Interviewer: The target is PrgN, a type III secretion system protein from Enterococcus: MKLYVYSHAVNVYILRYLGMPVEQFCELYGFNQGTVASWVTRERAVETLPVSFIYALSLASSRNMGEIYEELLKLQDEYYRYRERVGFKKGKKVKKRLN

The starting binder is a 126-residue nanobody: AVQLQASGGGFVQPGGSLRLSCAASGFDPGLIFGGWFRQAPGKEREFVSAILLNSGRTYYADSVKGRFTISRDNSKNTVYLQMNSLRAEDTATYYCARWAPGRNLNFNSVGESAVWGQGTQVTVSS

Structure prediction before any mutation:
């Protein structure tokens, strides 16, 4: 059972806005699951995501690429603020449940 | 705009085979599925088979698994349905389509994004 409500912008957009598992999105749009998972675990900045990934999100959502990029940046900022609220100390992650 | 032309229907005896073709003109990168639906008289249109046009991954309704094979030839912008071991219950008008995925991977409903070809009749009768 997942303990976090928010996560990396890539996860949040696909799970919440597209409403599909990330694995399904990767299969449908031709991305390697391990590569996308590494973006999440290593917290790859939205600004560095491949343009092809932004394009795939635009196709899946019927929104233009600019809208996708701006929403991903917003989700990234929300994730950083979430980390601060739930006890992430400077440069460290809390590995316990959110309470 | 994408336009679709289905062909290859006909009359065949039980156990026989037919190959349907669906040629597309135009291109829409958001329509990542190609596939086939069918409608028998007095019944709702039902999913038969789908293919992801880029990767070639295939999907089948349970009623046709092992008997039908979907394929595509991207150089001809064409999707094919090889129908083997045909049965009387396969009798229907077959429609090809291209569509974008919905929120769920639900092939029984393909939303307003779908582009449809004209139907081609398949009749399986002894």
């Amino acid at each position: 059972m997942k303990l976090y409500v928010y996560s990396h912008a890539v996860n949040v957009y696909i799970l919440r806005y597209l409403g599909m598992p990330v694995e399904q999105f990767c299969e449908l749009y031709g991305f390697n699951q391990g590569t996308v998972a590494s973006w999440v675990t290593r917290e790859r900045a939205v600004e560095t995501l491949p343009v092809s990934f932004i394009y795939a999100l635009s196709l899946a959502s019927s929104r233009n690429m600019g809208e996708i990029y701006e929403e991903l940046l917003k989700l990234q900022d929300e994730y950083y603020r979430y980390r601060e609220r739930v006890g992430f100390k400077k440069g460290k992650k809390v590995k316990k449940r959110l309470n | 705009a994408v336009q679709l032309q289905a062909s290859g229907g006909g009359f065949v005896q039980p156990g026989g085979s037919l190959r349907l073709s669906c040629a597309a003109s135009g291109f829409d990168p958001g329509l990542i599925f190609g596939g086939w639906f069918r409608q028998a008289p007095g019944k709702e249109r039902e999913f038969v088979s789908a293919i992801l046009l880029n990767s070639g991954r295939t999907y089948y309704a349970d009623s046709v698994k092992g008997r039908f094979t979907i394929s595509r030839d991207n150089s001809k912008n064409t999707v094919y349905l090889q129908m083997n071991s045909l049965r009387a219950e396969d009798t229907a008008t077959y429609y090809c389509a291209r569509w974008a995925p919905g929120r769920n991977l639900n092939f029984n409903s393909v939303g307003e994004s779908a582009v449809w070809g004209q139907g081609t009749q398949v009749t399986v009768s002894s």

Where is the site?

Designer: It spans target helix residues L18, Q24, E27, L28, Y29, Y55 and L59, and loop residues G19, M20 and G30. Numbering is sequential along each chain, with no antibody scheme. All structures and outcomes here are computed predictions, not laboratory measurements.

Interviewer: Up, down, or flat: binding after R57K?

Designer: Up, in the prediction. The starting design has no reliably placed complex, whereas K57, in CDR2, rests against target E27 and forms a salt bridge with it. Arginine is also positive, so charge alone doesn't explain the gain. This variant becomes the baseline.

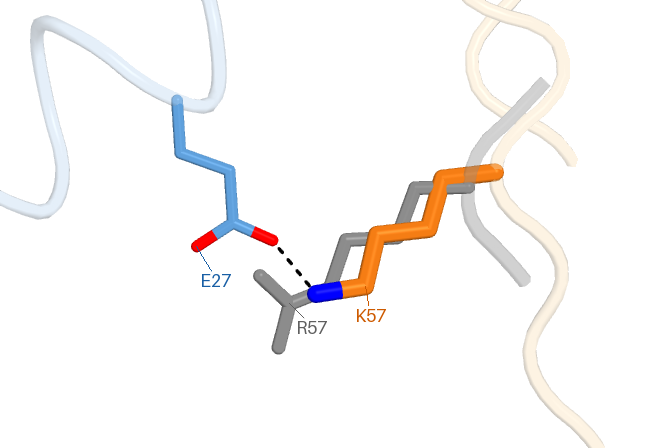
R57K beside target E27, with the old side chain gray, the new one orange and the target's residues blue. The close-ups each come from a single predicted structure, whose polar contacts are dashed; the text counts only contacts that most of the models share.

Interviewer: Were the binder to carry L105S, how would it fare?

Designer: Likely on par with the baseline. In CDR3, L105 grazes target Q24 and L28. Serine sits against target M20 and Q24, and its backbone hydrogen-bonds to Q24. That may be an even trade, and leucine stays.

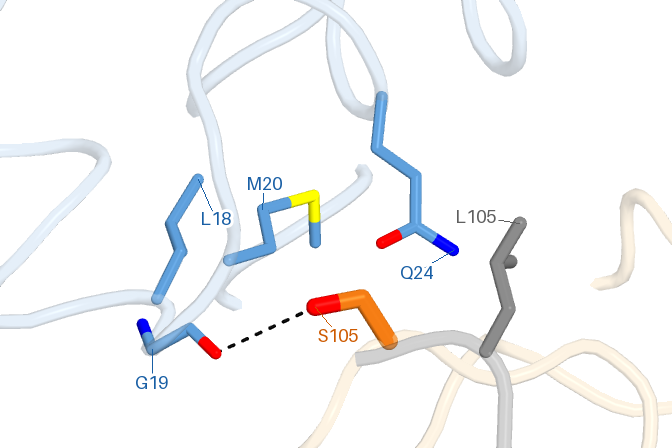
L105S with target L18, G19, M20 and Q24, the old binder overlaid on the new pose.

Interviewer: Would you keep the R103Y variant or drop it?

Designer: Drop it; predicted binding suffers. R103, in CDR3, lightly brushes target Y17 through M20, plus Q24. With tyrosine, the binder's placement becomes uncertain. A flexible, charged side chain may suit that loop better than a rigid ring.

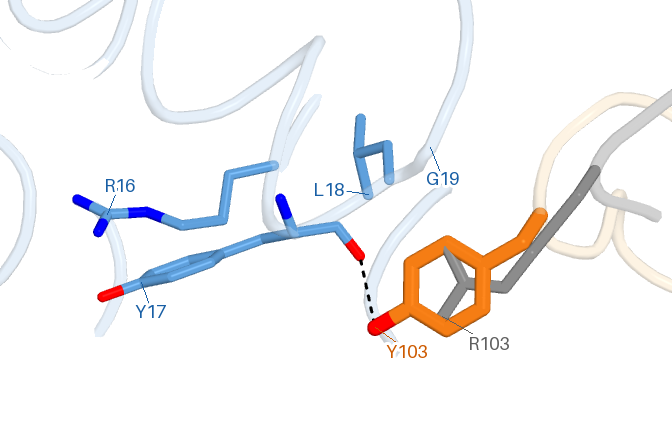
R103Y with target R16, Y17, L18 and G19.

Interviewer: If P29E/N54L were the only difference from the baseline, would binding remain the same?

Designer: No, it is predicted to decrease sharply. P29 in CDR1 lies against target L59, and N54 in CDR2 hydrogen-bonds to the backbone of target L28. The variant has no convincing docked arrangement. Charge beside a leucine could hurt, as could losing the amide, but the effects can't be separated.

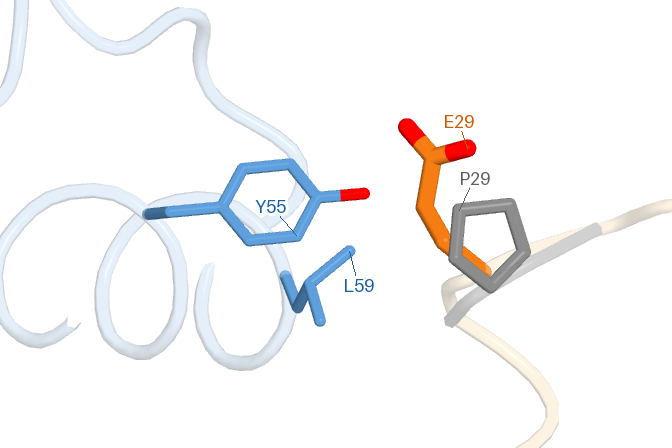
P29E with target Y55 and L59.

Interviewer: What happens to binding in the Y59A variant?

Designer: It likely goes far down, and the pose becomes unreliable. Y59, in CDR2, only skims target E27, too little to explain such a loss. Its ring might support the neighbouring binder residues.

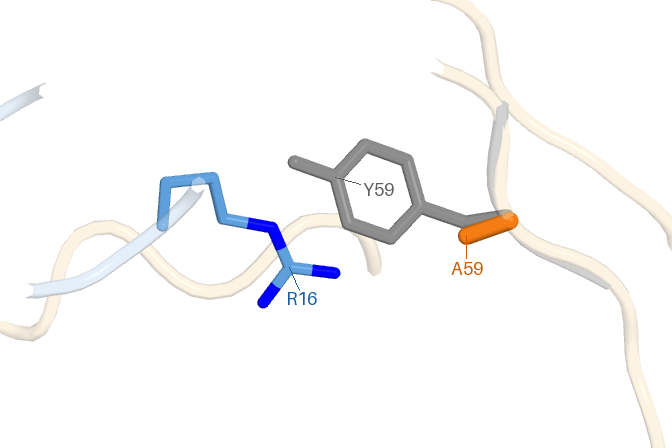
Y59A with target R16, the old binder overlaid on the new pose.

Interviewer: Would you expect F33V/G102I to destabilise the complex?

Designer: Yes, it is likely much less stable. F33 in CDR1 presses on target L28, while G102 in CDR3 just reaches target M20 and Q24. No clear pose remains afterwards. Valine may shrink a hydrophobic contact and isoleucine may strain the loop; either could be responsible.

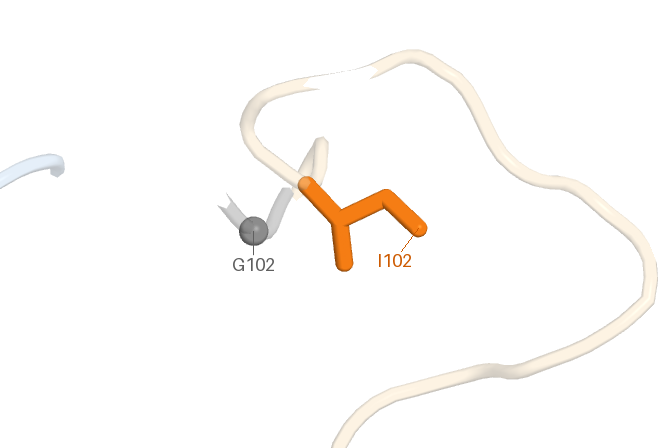
G102I, with no target residue near enough to draw.

Interviewer: After Y59R, is binding up, down, or flat?

Designer: Far down, as modelled. Tyrosine's faint contact with target E27 gives way to an uncertain placement, although arginine could in principle pair with glutamate. Since alanine also loses, I infer that the tyrosine offers something neither a small nor a positive side chain supplies.

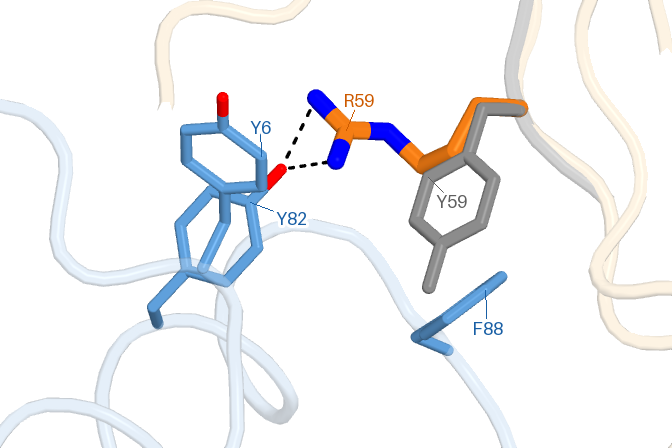
Y59R with target Y6, Y82 and F88, the old binder overlaid on the new pose.

Interviewer: How would a binder carrying L52N fare against the baseline?

Designer: Likely far better. L52, in CDR2, leans on target L28, whereas asparagine hydrogen-bonds to the backbone of target E27 and L28. Its short amide appears to suit backbone groups exposed near the end of a helix.

The surrounding interface shifts too. Binder P29 moves from target L59 to Y55, binder N54 now bonds to the backbone of target Y29, and binder S55 meets target G30, while binder I32 leaves target L28. The baseline is now L52N/R57K.

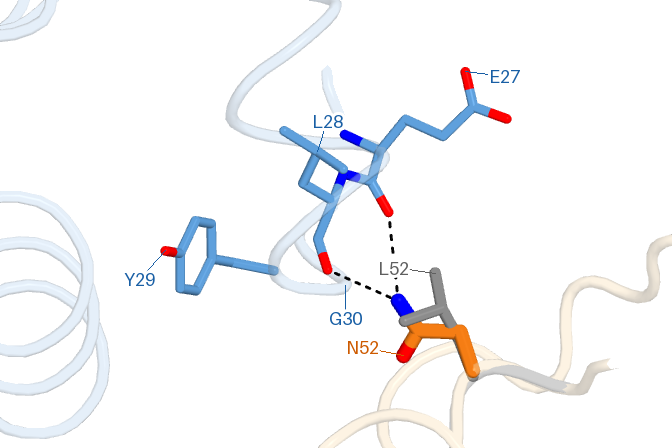
L52N with target E27, L28, Y29 and G30, the old binder overlaid on the new pose.

Interviewer: With G30S/A100Q as the only difference, would binding stay the same?

Designer: No, it is expected to increase. The binder's G30, in CDR1, hardly meets target Y55 and L59. Serine nestles against L59 and makes a backbone hydrogen bond to Y55. Position 100, in CDR3, has no consistent target contact before or after. The contacts point toward serine, but neither substitution is tested alone. Both join the baseline.

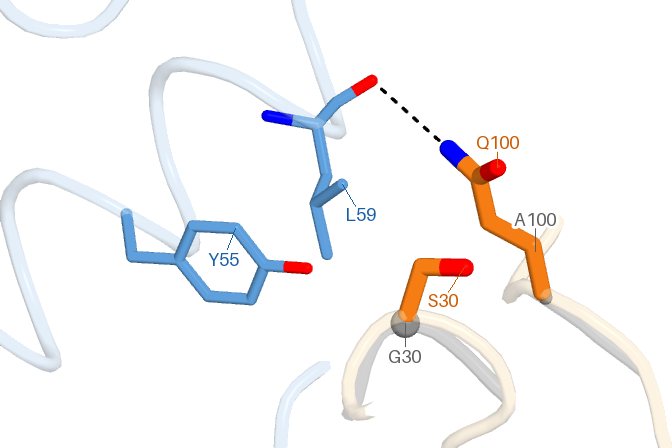
G30S/A100Q with target Y55 and L59.

Interviewer: What happens to binding with N54A?

Designer: It likely falls steeply. Alanine cannot make asparagine's hydrogen bond to the backbone of target Y29, and only grazes target Y29 and G30. The bond from binder S30 to target Y55 also disappears, suggesting that N54 helps position more than its own loop.

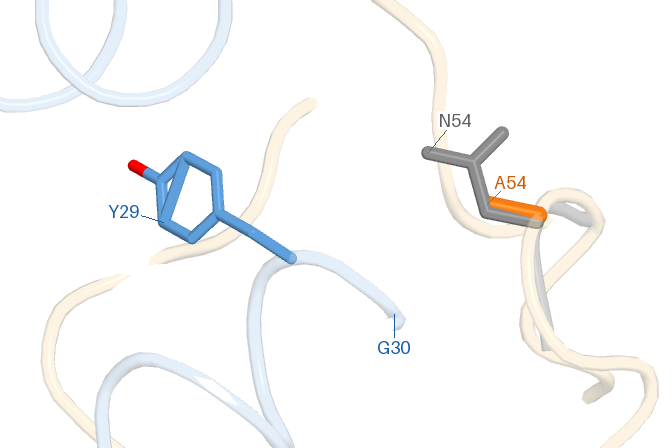
N54A with target Y29 and G30.

Interviewer: Would you expect S30M to destabilise the complex?

Designer: Yes, likely by a wide margin. Methionine still contacts target L59, but the backbone hydrogen bond to target Y55 is gone. The longer side chain may keep CDR1 from approaching closely enough.

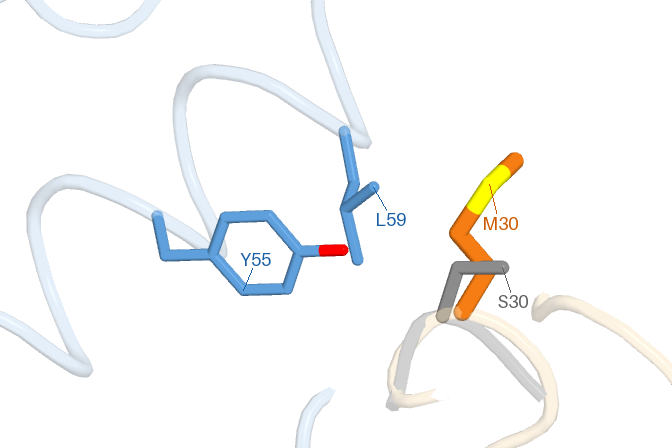
S30M with target Y55 and L59.

Interviewer: Up, down, or flat: binding after G102V?

Designer: Sharply down, by prediction. Glycine and valine both make only glancing contact with target L28, so the contacts don't explain it. CDR3 may need a backbone shape that glycine allows, which would also fit the earlier variant containing G102I.

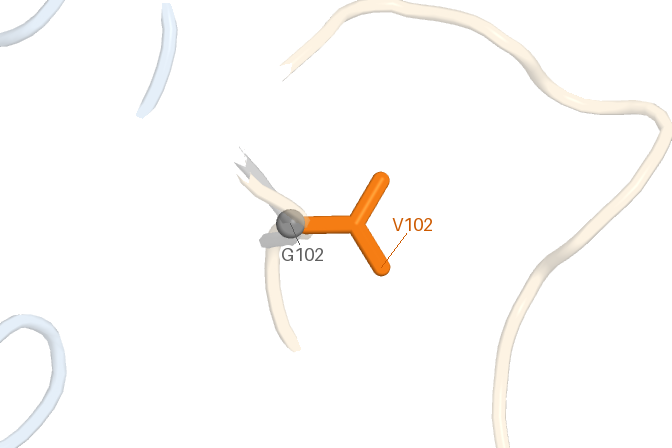
G102V, with no target residue within drawing range.

Interviewer: Were the current baseline to carry N52L, how would it fare?

Designer: Likely far worse. Leucine rests on target L28 again, giving up the bonds to the backbone of target E27 and L28. Binder S30 and N54 lose their hydrogen bonds as well, and binder P29 slides from target Y55 back to L59. Binder I32 regains target L28 and binder Q100 bonds to the backbone of target A60, but these apparently don't compensate.

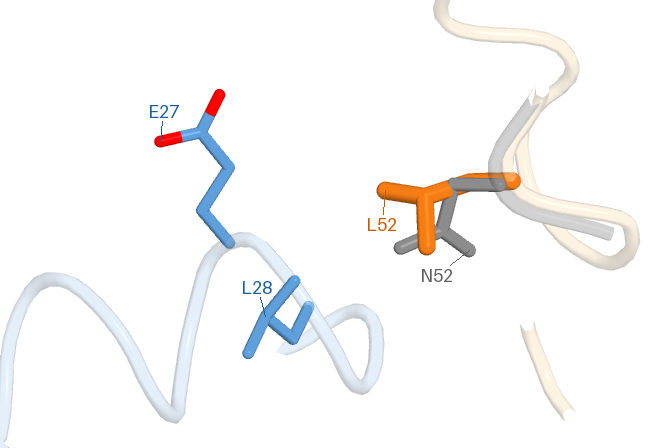
N52L with target E27 and L28, the old binder overlaid on the new pose.

Interviewer: Would you keep N52M or drop it?

Designer: Drop it; modelled binding suffers badly, with no dependable pose. Like leucine, methionine lacks the amide that engages the backbone of target E27 and L28, and its flexibility seems no substitute.

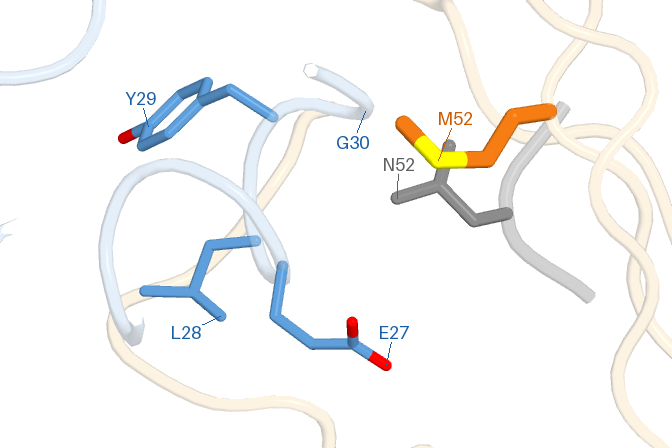
N52M with target E27, L28, Y29 and G30.

Interviewer: If S30H/Q100R were the only change, would binding remain the same?

Designer: No, a large decrease is predicted. Histidine keeps the contact with target L59 but loses the backbone bond to target Y55, as methionine does. R100 brushes target L59, where glutamine has no lasting contact. Bulk at position 30 is a plausible cause, though arginine may contribute.

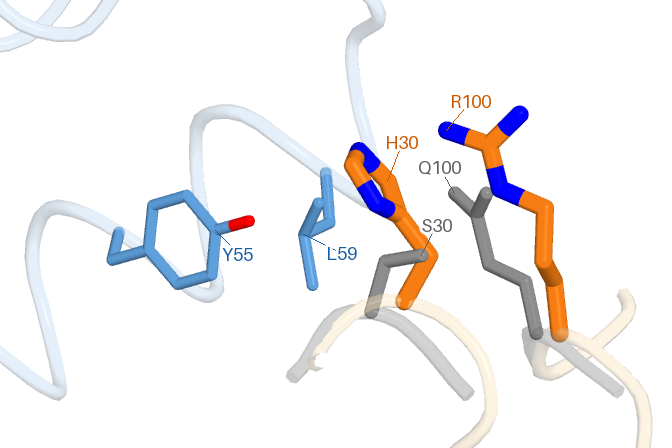
S30H/Q100R with target Y55 and L59.

Interviewer: What happens to binding in the S30I/N52H variant?

Designer: It likely drops a long way. S30 and N52 both hydrogen-bond to the target, at Y55 and at E27 and L28 respectively, and without them the binder can't be placed with confidence. Isoleucine may be too bulky, and histidine, though polar, may not match asparagine's geometry. Their separate effects are unknown.

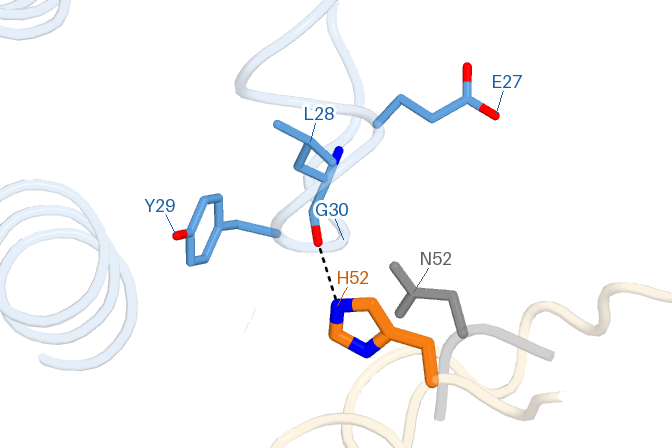
N52H with target E27, L28, Y29 and G30.

Interviewer: Which design comes out best overall?

Designer: G30S/L52N/R57K/A100Q, which has a confidently modelled interface and is predicted to bind far better than the start: AVQLQASGGGFVQPGGSLRLSCAASGFDPSLIFGGWFRQAPGKEREFVSAINLNSGKTYYADSVKGRFTISRDNSKNTVYLQMNSLRAEDTATYYCARWQPGRNLNFNSVGESAVWGQGTQVTVSS

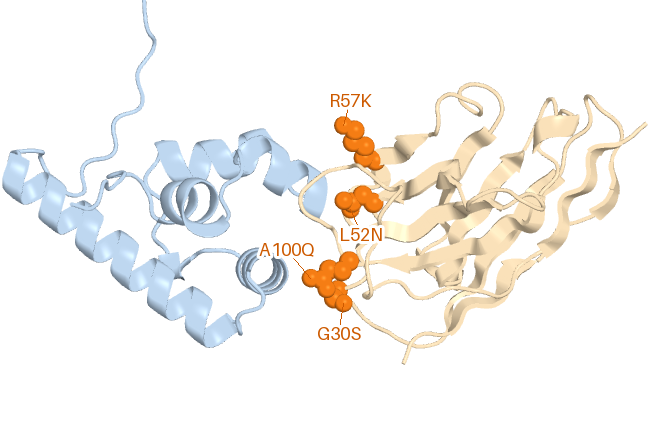
The final complex, with the target pale blue, the binder pale orange and side chains that differ from the start as orange spheres.

Interviewer: What does this target want from a binder?

Designer: The predictions favor short amides in CDR2 that reach the target's backbone: N52 for target E27 and L28, and N54 for target Y29. Target E27 also takes a salt bridge from K57 and a hydrogen bond from Y59.

In CDR1, they favor a small serine at position 30, beside P29, against the target's Y55 and L59 patch. Binder I32, F33, P101 and L105 supply nonpolar contacts around target L28 and Y29, although position 105 tolerates serine in an earlier baseline. Binder R103 hydrogen-bonds to the backbone of target L18 and G19, and through its own backbone to target Q24.

The predictions argue against hydrophobic replacements at binder positions 52 and 54, bulk at 30, branching at 102, alanine or arginine at 59, and tyrosine at 103.